The target is the bacterial arsenate reductase ArsC: MPDPFRVLFICTANACRSQMAEALLRHMDPARFHAASAGAHPVGFIHPLAIDTMNALGVSTAGQYSKSWSVYENEPVDLVITLCDAAAAEPCPRWGGPAVTVHWPTDDPVAQPGADADRRDFALQTAHRLRDRIRRLIELDVSALPRHELTRRLDAIGLC

The starting binder is a nanobody, numbered sequentially along its chain: EVQLVESGGGVVQPGGSLRLSCAASGFTFSRAFMYWYRQAAGIERELIASISPEGYTDYVDSVKGRFTISRDNSENTMYLQMNSLRAEDTGLYYCASLTITKRGWEVTATLYWGQGTLVTVSS

Predicted starting complex, target first:
Amino acid sequence: MPDPFRVLFICTANACRSQMAEALLRHMDPARFHAASAGAHPVGFIHPLAIDTMNALGVSTAGQYSKSWSVYENEPVDLVITLCDAAAAEPCPRWGGPAVTVHWPTDDPVAQPGADADRRDFALQTAHRLRDRIRRLIELDVSALPRHELTRRLDAIGLC
Amino acid sequence: EVQLVESGGGVVQPGGSLRLSCAASGFTFSRAFMYWYRQAAGIERELIASISPEGYTDYVDSVKGRFTISRDNSENTMYLQMNSLRAEDTGLYYCASLTITKRGWEVTATLYWGQGTLVTVSS
């Protein structure tokens, strides 16, 4: 049995977007993928928007916490997916092996103005977009593709 | 053994101020996220403020601008400065610390609690 493919989702705060992405991948394919998330500058808690949105989709966030990406320093990471421009621009920790790094730009539901209902709708649409992208990741033969081809296909997913 | 000991609670009039302290031991304080929670009678504990190891702070809206969380890593102590106190701020205030234990990709987060210090805001 091949080792699970280790995917680390990154945003600055690790409060919402990366937490939802971690929960979604873990929910959708825990046998093939080992999902985690972290932040460049973590806040230390999961934002209620992320918890509420995942609950609305029937997806558990149990056991998840906001944490620094430095906790994964020197760990074998196969794929790093940055979800915000600021985190993509920051010097990342050294991973324990070669990792593919791609950027999936994702607007921050926490930063959206407006009424609570509008913010909840935005967070749900963000979760649907993340789920669609993660479904496309799951459809790839990640263990068989050459690194350059894997990168190309993952970059293309981030444009959808 | 993780120990968190709150102090500084008391009785204060509306509009008054109090400063809470949390003395910590049994873990690497400078690497831990630290929190203040409060619990009013008949209500679940609520997070009111957090501070990262680096000193970045976050607050719930109801205390923002009135409360200030801070830490002194050299003294293993966290503080909560509470200004412009209101009757709804009455409650038991808890210090909490998040400890992360990692074994490879397995990450376990445990929240440790103090015993609480009582704050009563009454006219």
């Amino acid at each position: 049995m091949p080792d699970p493919f280790r995917v680390l989702f990154i945003c600055t705060a690790n409060a919402c977007r990366s937490q939802m992405a971690e929960a979604l991948l873990r929910h959708m394919d825990p046998a093939r993928f080992h999902a985690a998330s972290a932040g460049a500058h973590p806040v230390g808690f999961i934002h209620p928007l992320a918890i509420d949105t995942m609950n609305a989709l029937g997806v558990s966030t149990a056991g998840q916490y906001s944490k620094s990406w430095s906790v994964y320093e020197n760990e074998p990471v196969d794929l790093v997916i940055t979800l915000c421009d600021a985190a993509a621009a920051e010097p990342c920790p050294r991973w324990g092996g070669p990792a593919v790094t791609v950027h999936w730009p994702t607007d921050d539901p926490v930063a959206q103005p407006g009424a609570d209902a509008d913010r909840r709708d935005f967070a749900l649409q963000t979760a649907h977009r993340l789920r669609d992208r993660i479904r496309r990741l799951i459809e790839l033969d990640v263990s068989a593709l050459p690194r350059h081809e894997l990168t190309r296909r993952l970059d293309a997913i981030g444009l959808c | 053994e993780v120990q968190l000991v709150e102090s500084g609670g008391g009785v204060v009039q509306p509009g008054g101020s109090l400063r809470l302290s949390c003395a910590a031991s049994g873990f690497t304080f400078s690497r831990a996220f630290m929190y203040w929670y409060r619990q009013a009678a008949g209500i679940e504990r609520e997070l009111i403020a957090s501070i990262s190891p680096e000193g970045y702070t976050d607050y719930v809206d109801s205390v923002k601008g009135r409360f200030t969380i801070s830490r002194d890593n050299s003294e293993n102590t966290m503080y909560l400065q509470m200004n412009s106190l209101r009757a709804e701020d009455t409650g038991l205030y808890y210090c909490a610390s998040l400890t992360i234990t990692k074994r490879g990709w397995e990450v376990t987060a445990t929240l440790y609690w103090g015993q609480g210090t009582l704050v009563t805001v009454s006219s």

All structures, and every gain, loss or lack of change in binding, are computed estimates rather than measurements.

## Variant 1: Ser50

Compared with the starting design, the first running best, p.Ser50Thr produces roughly equivalent predicted binding. The binder's Ser50, in CDR2, only grazes target Val43 and Phe45. Threonine adds a methyl group and rests against Phe45, but the closer contact brings no clear benefit, and serine stays.

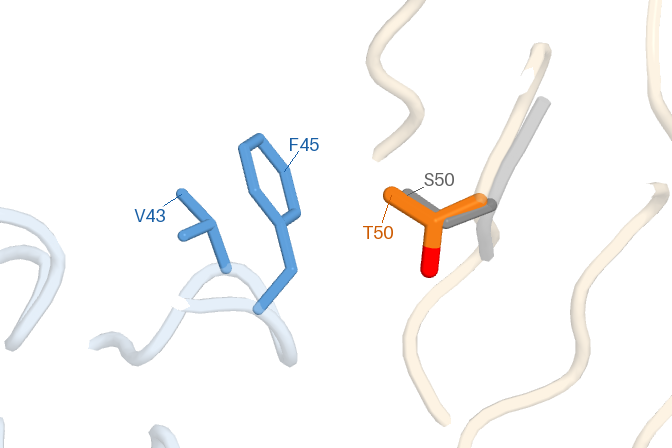
The p.Ser50Thr site, with the old side chain in gray, the new one in orange, and target Val43 and Phe45 in blue. Throughout, dashed lines are the polar contacts of just the one model drawn; the text follows the consensus of the predictions, so the two can differ.

## Variant 2: Phe33

Once p.Phe33Ser is made, the binder is predicted to grip the target far more loosely than the running best does. Phe33, in CDR1, lies against Pro42, Val43 and Gly44 of a target loop. With serine, the complex cannot be modelled reliably, perhaps because a small polar group cannot cover this nonpolar patch.

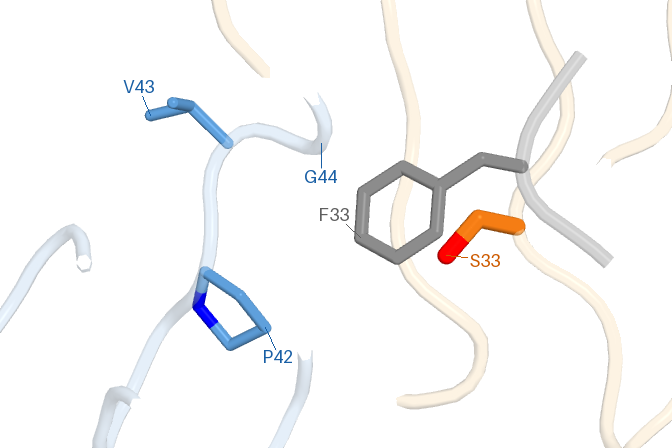
The p.Phe33Ser site beside target Pro42, Val43 and Gly44.

## Variant 3: Phe33 again

If p.Phe33Tyr were made, binding would be expected to suffer severely. Tyrosine keeps the ring that meets target Pro42, Val43 and Gly44, yet no dependable binding mode emerges. The added hydroxyl may lack room or a hydrogen-bonding partner. Phenylalanine is retained.

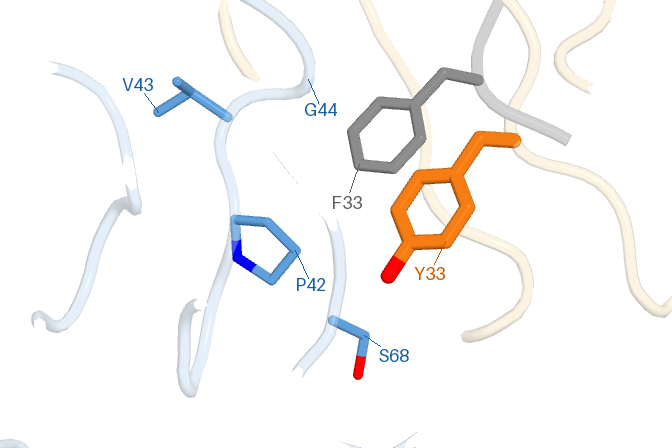
The p.Phe33Tyr site with target Pro42, Val43, Gly44 and Ser68.

## Variant 4: Ile100

The mutation p.Ile100Phe leaves predicted binding essentially unchanged. In CDR3, Ile100 brushes target Lys67, whereas phenylalanine packs against it. Elsewhere, binder Tyr56 gains contact with target His41, and binder Lys102 loses its hydrogen bond to the backbone of target Val71. These changes may offset one another, and isoleucine stays.

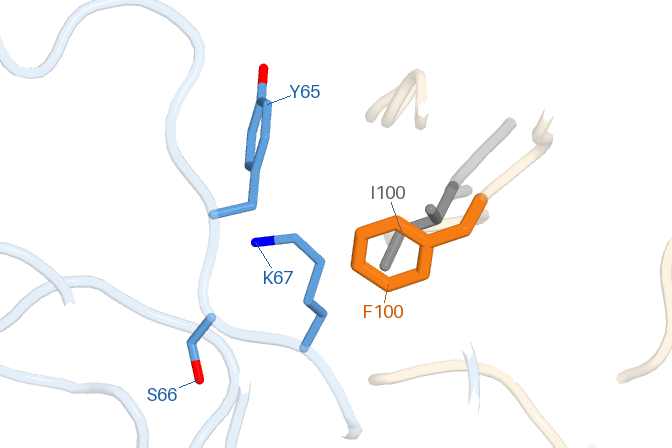
The p.Ile100Phe site near target Tyr65, Ser66 and Lys67.

## Variant 5: Val107

The binder with p.Val107Asp is expected to bind less avidly than the running best. Val107, in CDR3, sits against target Lys67 and Tyr72, while the aspartate variant cannot be placed with confidence. A nearby lysine might seem to invite an acid, but the result suggests that nonpolar packing matters more here.

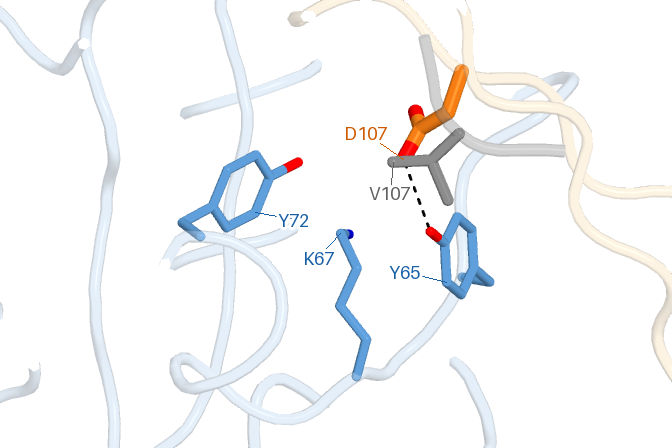
The p.Val107Asp site among target Tyr65, Lys67 and Tyr72.

## Variant 6: Phe33, Asp58 and Trp105

Together, p.Phe33Met, p.Asp58Ser and p.Trp105Phe produce tighter predicted binding than the running best. Met33 keeps only target Pro42 of the old ring's partners, though it remains nonpolar, unlike the hydroxyl-bearing replacements. In CDR2, Ser58 touches target Val43 where aspartate touched Phe45. In CDR3, Phe105 gives up tryptophan's hydrogen bond to the backbone of target Pro76 but still packs against Arg6, Val7, His34, Ala36, Tyr72 and Val77.

Binder Ser52 also comes to touch target Pro42, and binder Glu54 forms hydrogen bonds to target Ser68 and Ser70. No single mutation can be credited, and all three pass into the new running best.

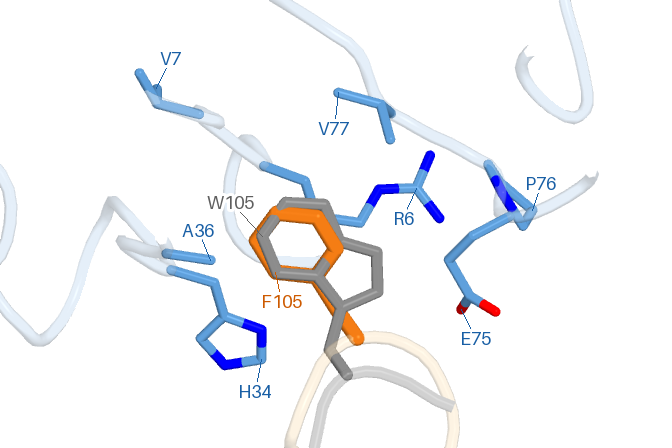
The p.Trp105Phe site with target Arg6, Val7, His34, Ala36, Glu75, Pro76 and Val77.

## Variant 7: Ile100, Gly104 and Phe105

Once p.Ile100Tyr, p.Gly104Lys and p.Phe105Glu are made in CDR3, the modelled grip is much looser. In the running best, Ile100 rests on target Lys67, Gly104 skims Glu75, and Phe105 occupies the largely hydrophobic site around Val7, Ala36 and Val77. The variant yields no trustworthy complex. Putting a carboxylate in that site is a plausible cause, although the other mutations may contribute.

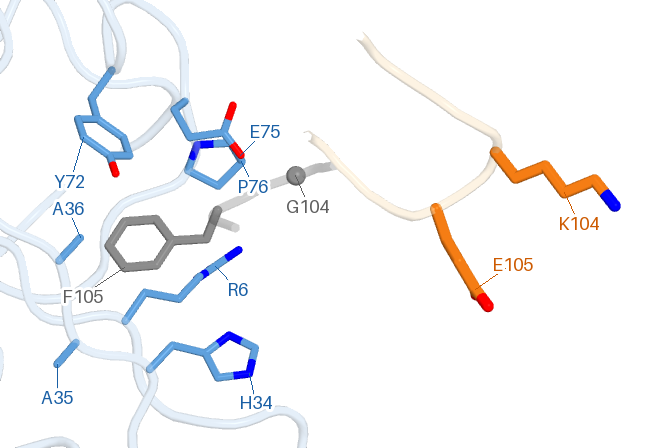
The p.Phe105Glu and p.Gly104Lys sites, laid onto the earlier design's pose, near target Arg6, His34, Ala36, Tyr72 and Glu75.

## Variant 8: Tyr35

If p.Tyr35Pro were made, predicted binding would be compromised. Tyr35, in CDR1, lies against target Gly44 and hydrogen-bonds to its backbone, whereas proline makes no lasting contact. Glycine leaves its backbone accessible, and proline has neither the reach nor the hydroxyl to exploit it, which probably explains the loss.

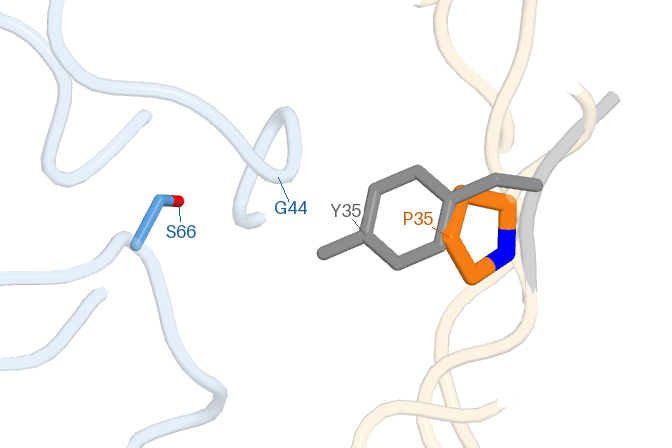
The p.Tyr35Pro site with target Gly44 and Ser66.

## Variant 9: Lys102

The mutation p.Lys102Asp weakens predicted binding. Lys102, in CDR3, touches target Val71 and Glu75, forming a hydrogen bond to the Val71 backbone and a salt bridge with Glu75. Aspartate, shorter and presumably repelled by the glutamate, keeps none of these.

The binder also shifts. Its Met33 and Leu98 meet target Lys67, its Tyr35 trades the backbone of target Gly44 for that of Ser66, and its Ala109 leaves target Tyr65. The new contacts apparently do not compensate.

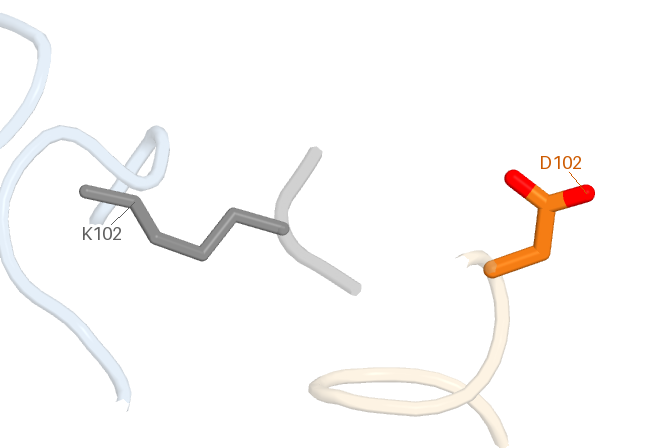
The p.Lys102Asp site, with the old binder laid onto the new pose.

## Variant 10: Ser58, Lys102 and Ala109

The binder with p.Ser58Leu, p.Lys102Leu and p.Ala109Tyr is predicted to bind far less avidly than the running best. The original residues contact the target at Val43, at Val71 and Glu75, and at Tyr65, respectively, while the variant's placement is uncertain. Leucine cannot keep the salt bridge of Lys102, and tyrosine may crowd the space that alanine fits, but these effects cannot be separated.

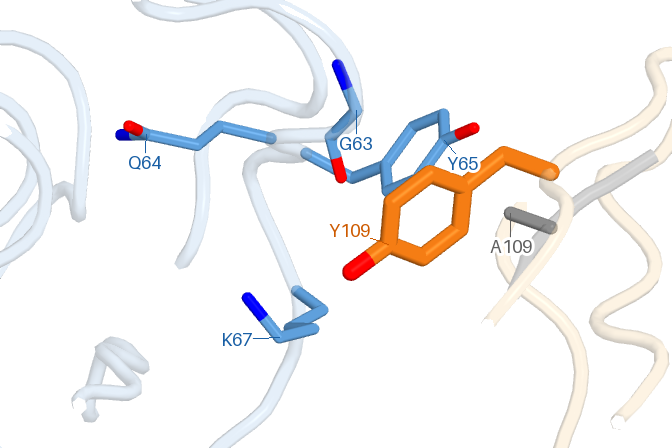
The p.Ala109Tyr site, laid onto the earlier design's pose, with target Gly63, Gln64, Tyr65 and Lys67.

## Variant 11: Thr57

Compared with the running best, p.Thr57Ala produces tighter computed binding. Neither threonine nor alanine at this CDR2 position makes a persistent contact with the target, so the contacts do not explain the gain. The mutation is carried forward.

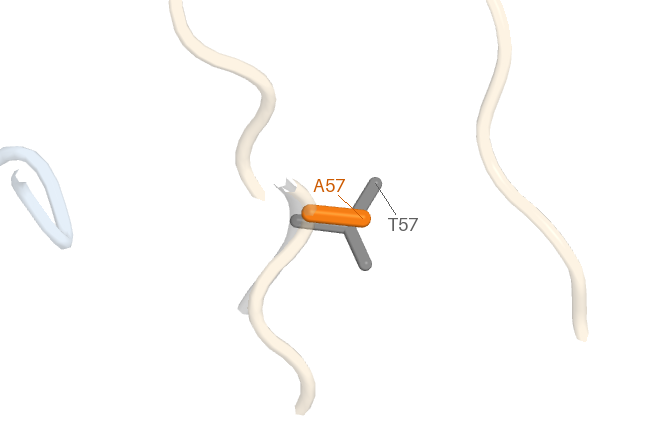
The p.Thr57Ala site in the binder.

## Variant 12: Arg31 and Ser58

Once p.Arg31Lys and p.Ser58Tyr are made, the binder is expected to grip more tightly than the running best does. Position 31, in CDR1, has no stable target partner before or after. At position 58, serine reaches only target Val43, whereas tyrosine spans Val43 and Phe45. A broad ring suits these hydrophobic neighbours and is the likelier source of the gain, though it is not tested alone. Both mutations join the running best.

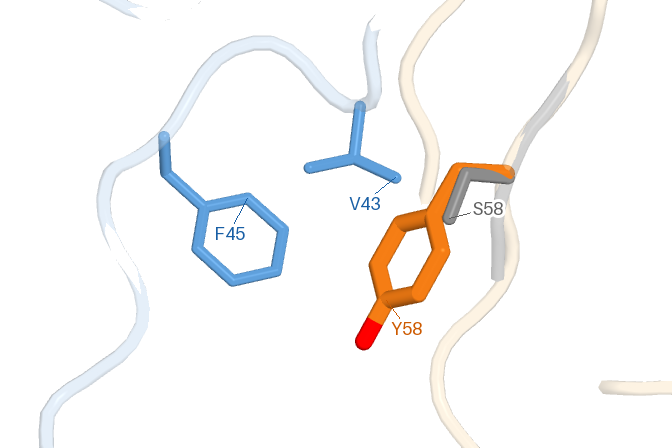
The p.Ser58Tyr site with target Val43 and Phe45.

## Variant 13: Tyr56

If p.Tyr56Asn were made, modelled binding would be badly compromised. Tyr56, in CDR2, packs against target His41, which asparagine scarcely reaches. Binder Met33 and Ser52 also lose target Pro42, and binder Glu54 loses its hydrogen bond to target Ser68. Although binder Lys102 and Val107 gain packing with target Glu75 and Tyr72, respectively, the wider losses suggest that the ring helps seat its neighbours.

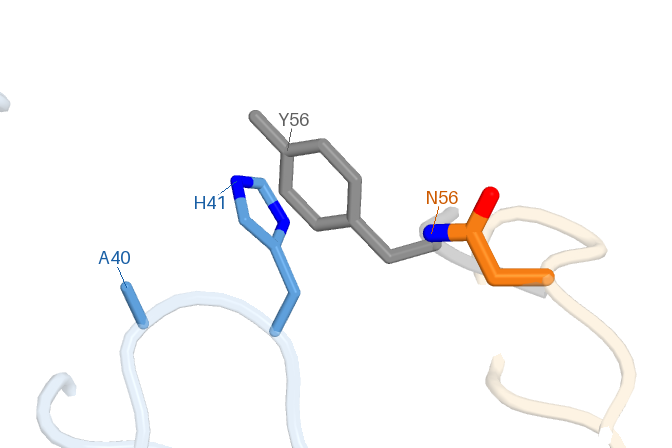
The p.Tyr56Asn site beside target Ala40 and His41.

## Variant 14: Glu54, Tyr56 and Tyr58

Combining p.Glu54Thr, p.Tyr56Asn and p.Tyr58Leu in CDR2 greatly weakens predicted binding. Thr54 forfeits the hydrogen bonds to target Ser68 and Ser70, Asn56 loses His41, and Leu58 keeps Val43 but not Phe45. Other binder contacts along target Pro42 to Gly44 lapse, while CDR3 gains some packing. Because p.Tyr56Asn is so damaging alone, the cost of the other two mutations remains unclear.

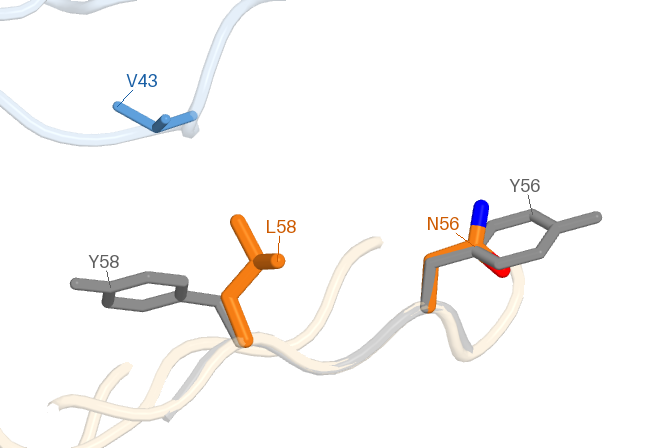
The p.Tyr58Leu and p.Tyr56Asn sites with target Val43, the old binder laid onto the new pose.

## Variant 15: Tyr35 and Tyr56

The binder with p.Tyr35Val and p.Tyr56Val is expected to bind much less avidly than the running best. Val35 loses both the packing and the hydrogen bond with target Gly44, and Val56 only grazes His41. Binder Met33 spreads onto target Val43 and Gly44, but binder Ser52 leaves Pro42, and binder Glu54 no longer bonds to Ser68 or Ser70. Short hydrophobic side chains seem unable to replace this pair of tyrosines.

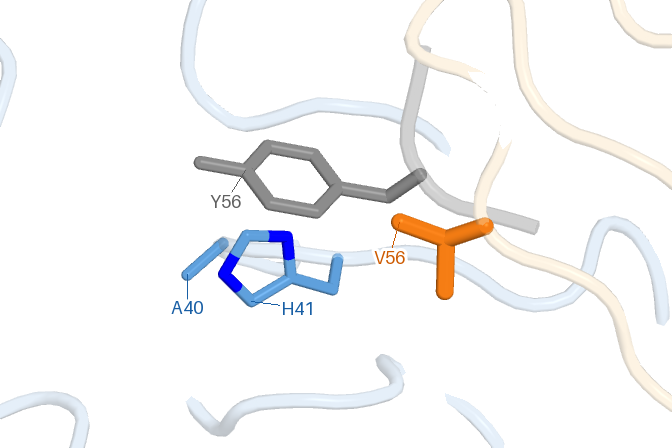
The p.Tyr56Val site beside target Ala40 and His41.

## Variant 16: Ser50 and Ile100

Against the running best, p.Ser50Asp with p.Ile100Leu produces far looser predicted binding. By now Ser50 hydrogen-bonds to the backbone of target Val43, whereas aspartate merely skirts Val43 and Gly44. Leu100 contacts target Val71 in place of Lys67. Other CDR3 contacts rearrange, and binder Met33 loses target Pro42. An unpaired charge beside a nonpolar loop could be costly, but the leucine may share responsibility.

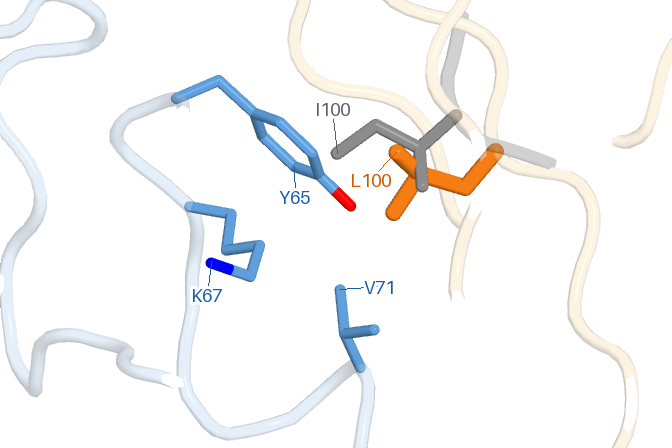
The p.Ile100Leu site among target Tyr65, Lys67 and Val71.

## Variant 17: Tyr35, Tyr56 and Tyr58

Once p.Tyr35Asn, p.Tyr56Thr and p.Tyr58Asn are made, the computed grip is far looser than that of the running best. Asn35 hardly reaches target Gly44 and loses the hydrogen bond, Thr56 loses His41, and Asn58 still touches Val43 and Phe45. CDR3 gains some packing, but binder Met33 and Ser52 again part from target Pro42, and binder Glu54 from target Ser68. The result fits a need for large side chains at positions 35 and 56, without isolating either.

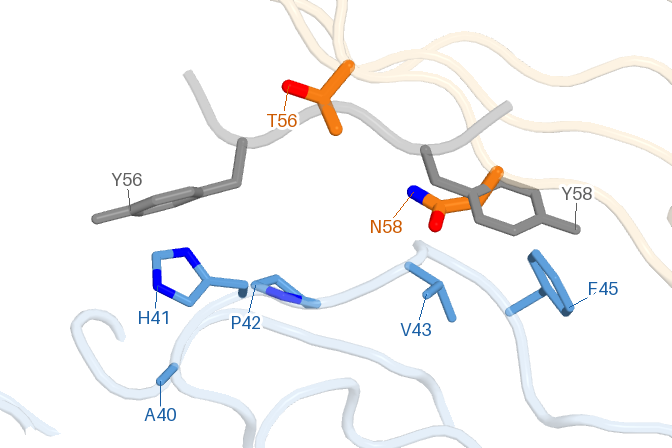
The p.Tyr58Asn and p.Tyr56Thr sites with target Ala40, His41, Pro42, Val43 and Phe45.

## Variant 18: Leu111

If p.Leu111Glu were made, binding would be expected to improve. Neither residue at this CDR3 position holds a steady contact with the target, but binder Ile100 gains packing against target Tyr65 and Val71. The benefit may therefore be indirect, arising from how the loop settles. The mutation is kept.

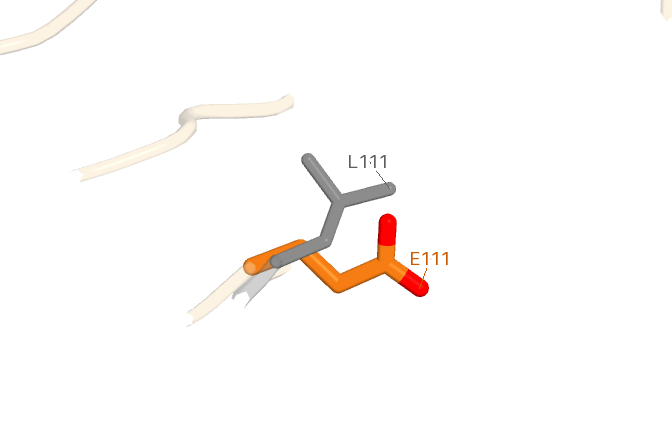
The p.Leu111Glu site in the binder.

## The resulting design

Variant 18 is the best overall, with far better predicted binding than the starting design. It carries p.Arg31Lys, p.Phe33Met, p.Thr57Ala, p.Asp58Tyr, p.Trp105Phe and p.Leu111Glu, and its interface is modelled with confidence.

Its sequence is: EVQLVESGGGVVQPGGSLRLSCAASGFTFSKAMMYWYRQAAGIERELIASISPEGYAYYVDSVKGRFTISRDNSENTMYLQMNSLRAEDTGLYYCASLTITKRGFEVTATEYWGQGTLVTVSS

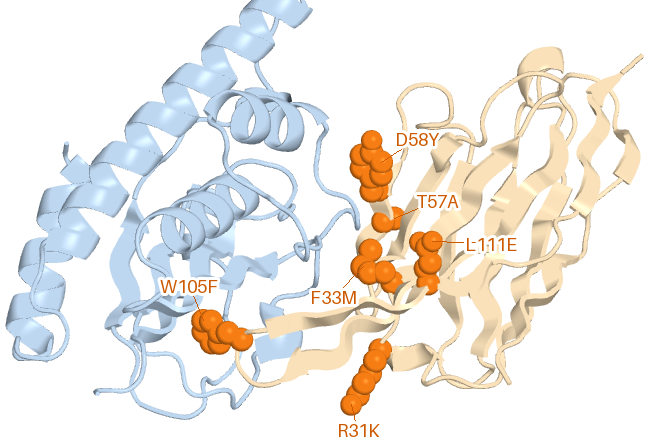
The whole final complex, with the target in pale blue, the binder in pale orange, and side chains that differ from the start as orange spheres.

## What ArsC asks of a binder

Along the target loop from His41 to Phe45, the predictions favor aromatic packing combined with hydrogen bonds to the backbone. Binder Tyr56 covers His41, Tyr58 spans Val43 and Phe45, and framework Leu47 also meets Phe45. Binder Tyr35 and Ser50 bond to the backbone at Gly44 and Val43, while a nonpolar residue at position 33, methionine or phenylalanine, covers Pro42. Single mutations give the clearest support for positions 33, 35 and 56. Nearby, binder Glu54 hydrogen-bonds to target Ser68 and Ser70.

In CDR3, the predictions favor a long, positive side chain at 102 opposite target Glu75, and an aromatic one at 105 in the site around target Val7, Ala36, Tyr72 and Val77, though 105 is varied only in combinations. Nonpolar residues at 100, 107 and 109 cover the target surface around Tyr65 and Lys67.

The predictions disfavor serine or tyrosine at binder position 33, smaller replacements for Tyr35 or Tyr56, and aspartate at 102 or 107. Acids at 50 or 105 and bulk at 109 are also suspect, on less direct evidence. Positions without steady target contact still deserve attention, since Ala57 and Glu111 each improve predicted binding.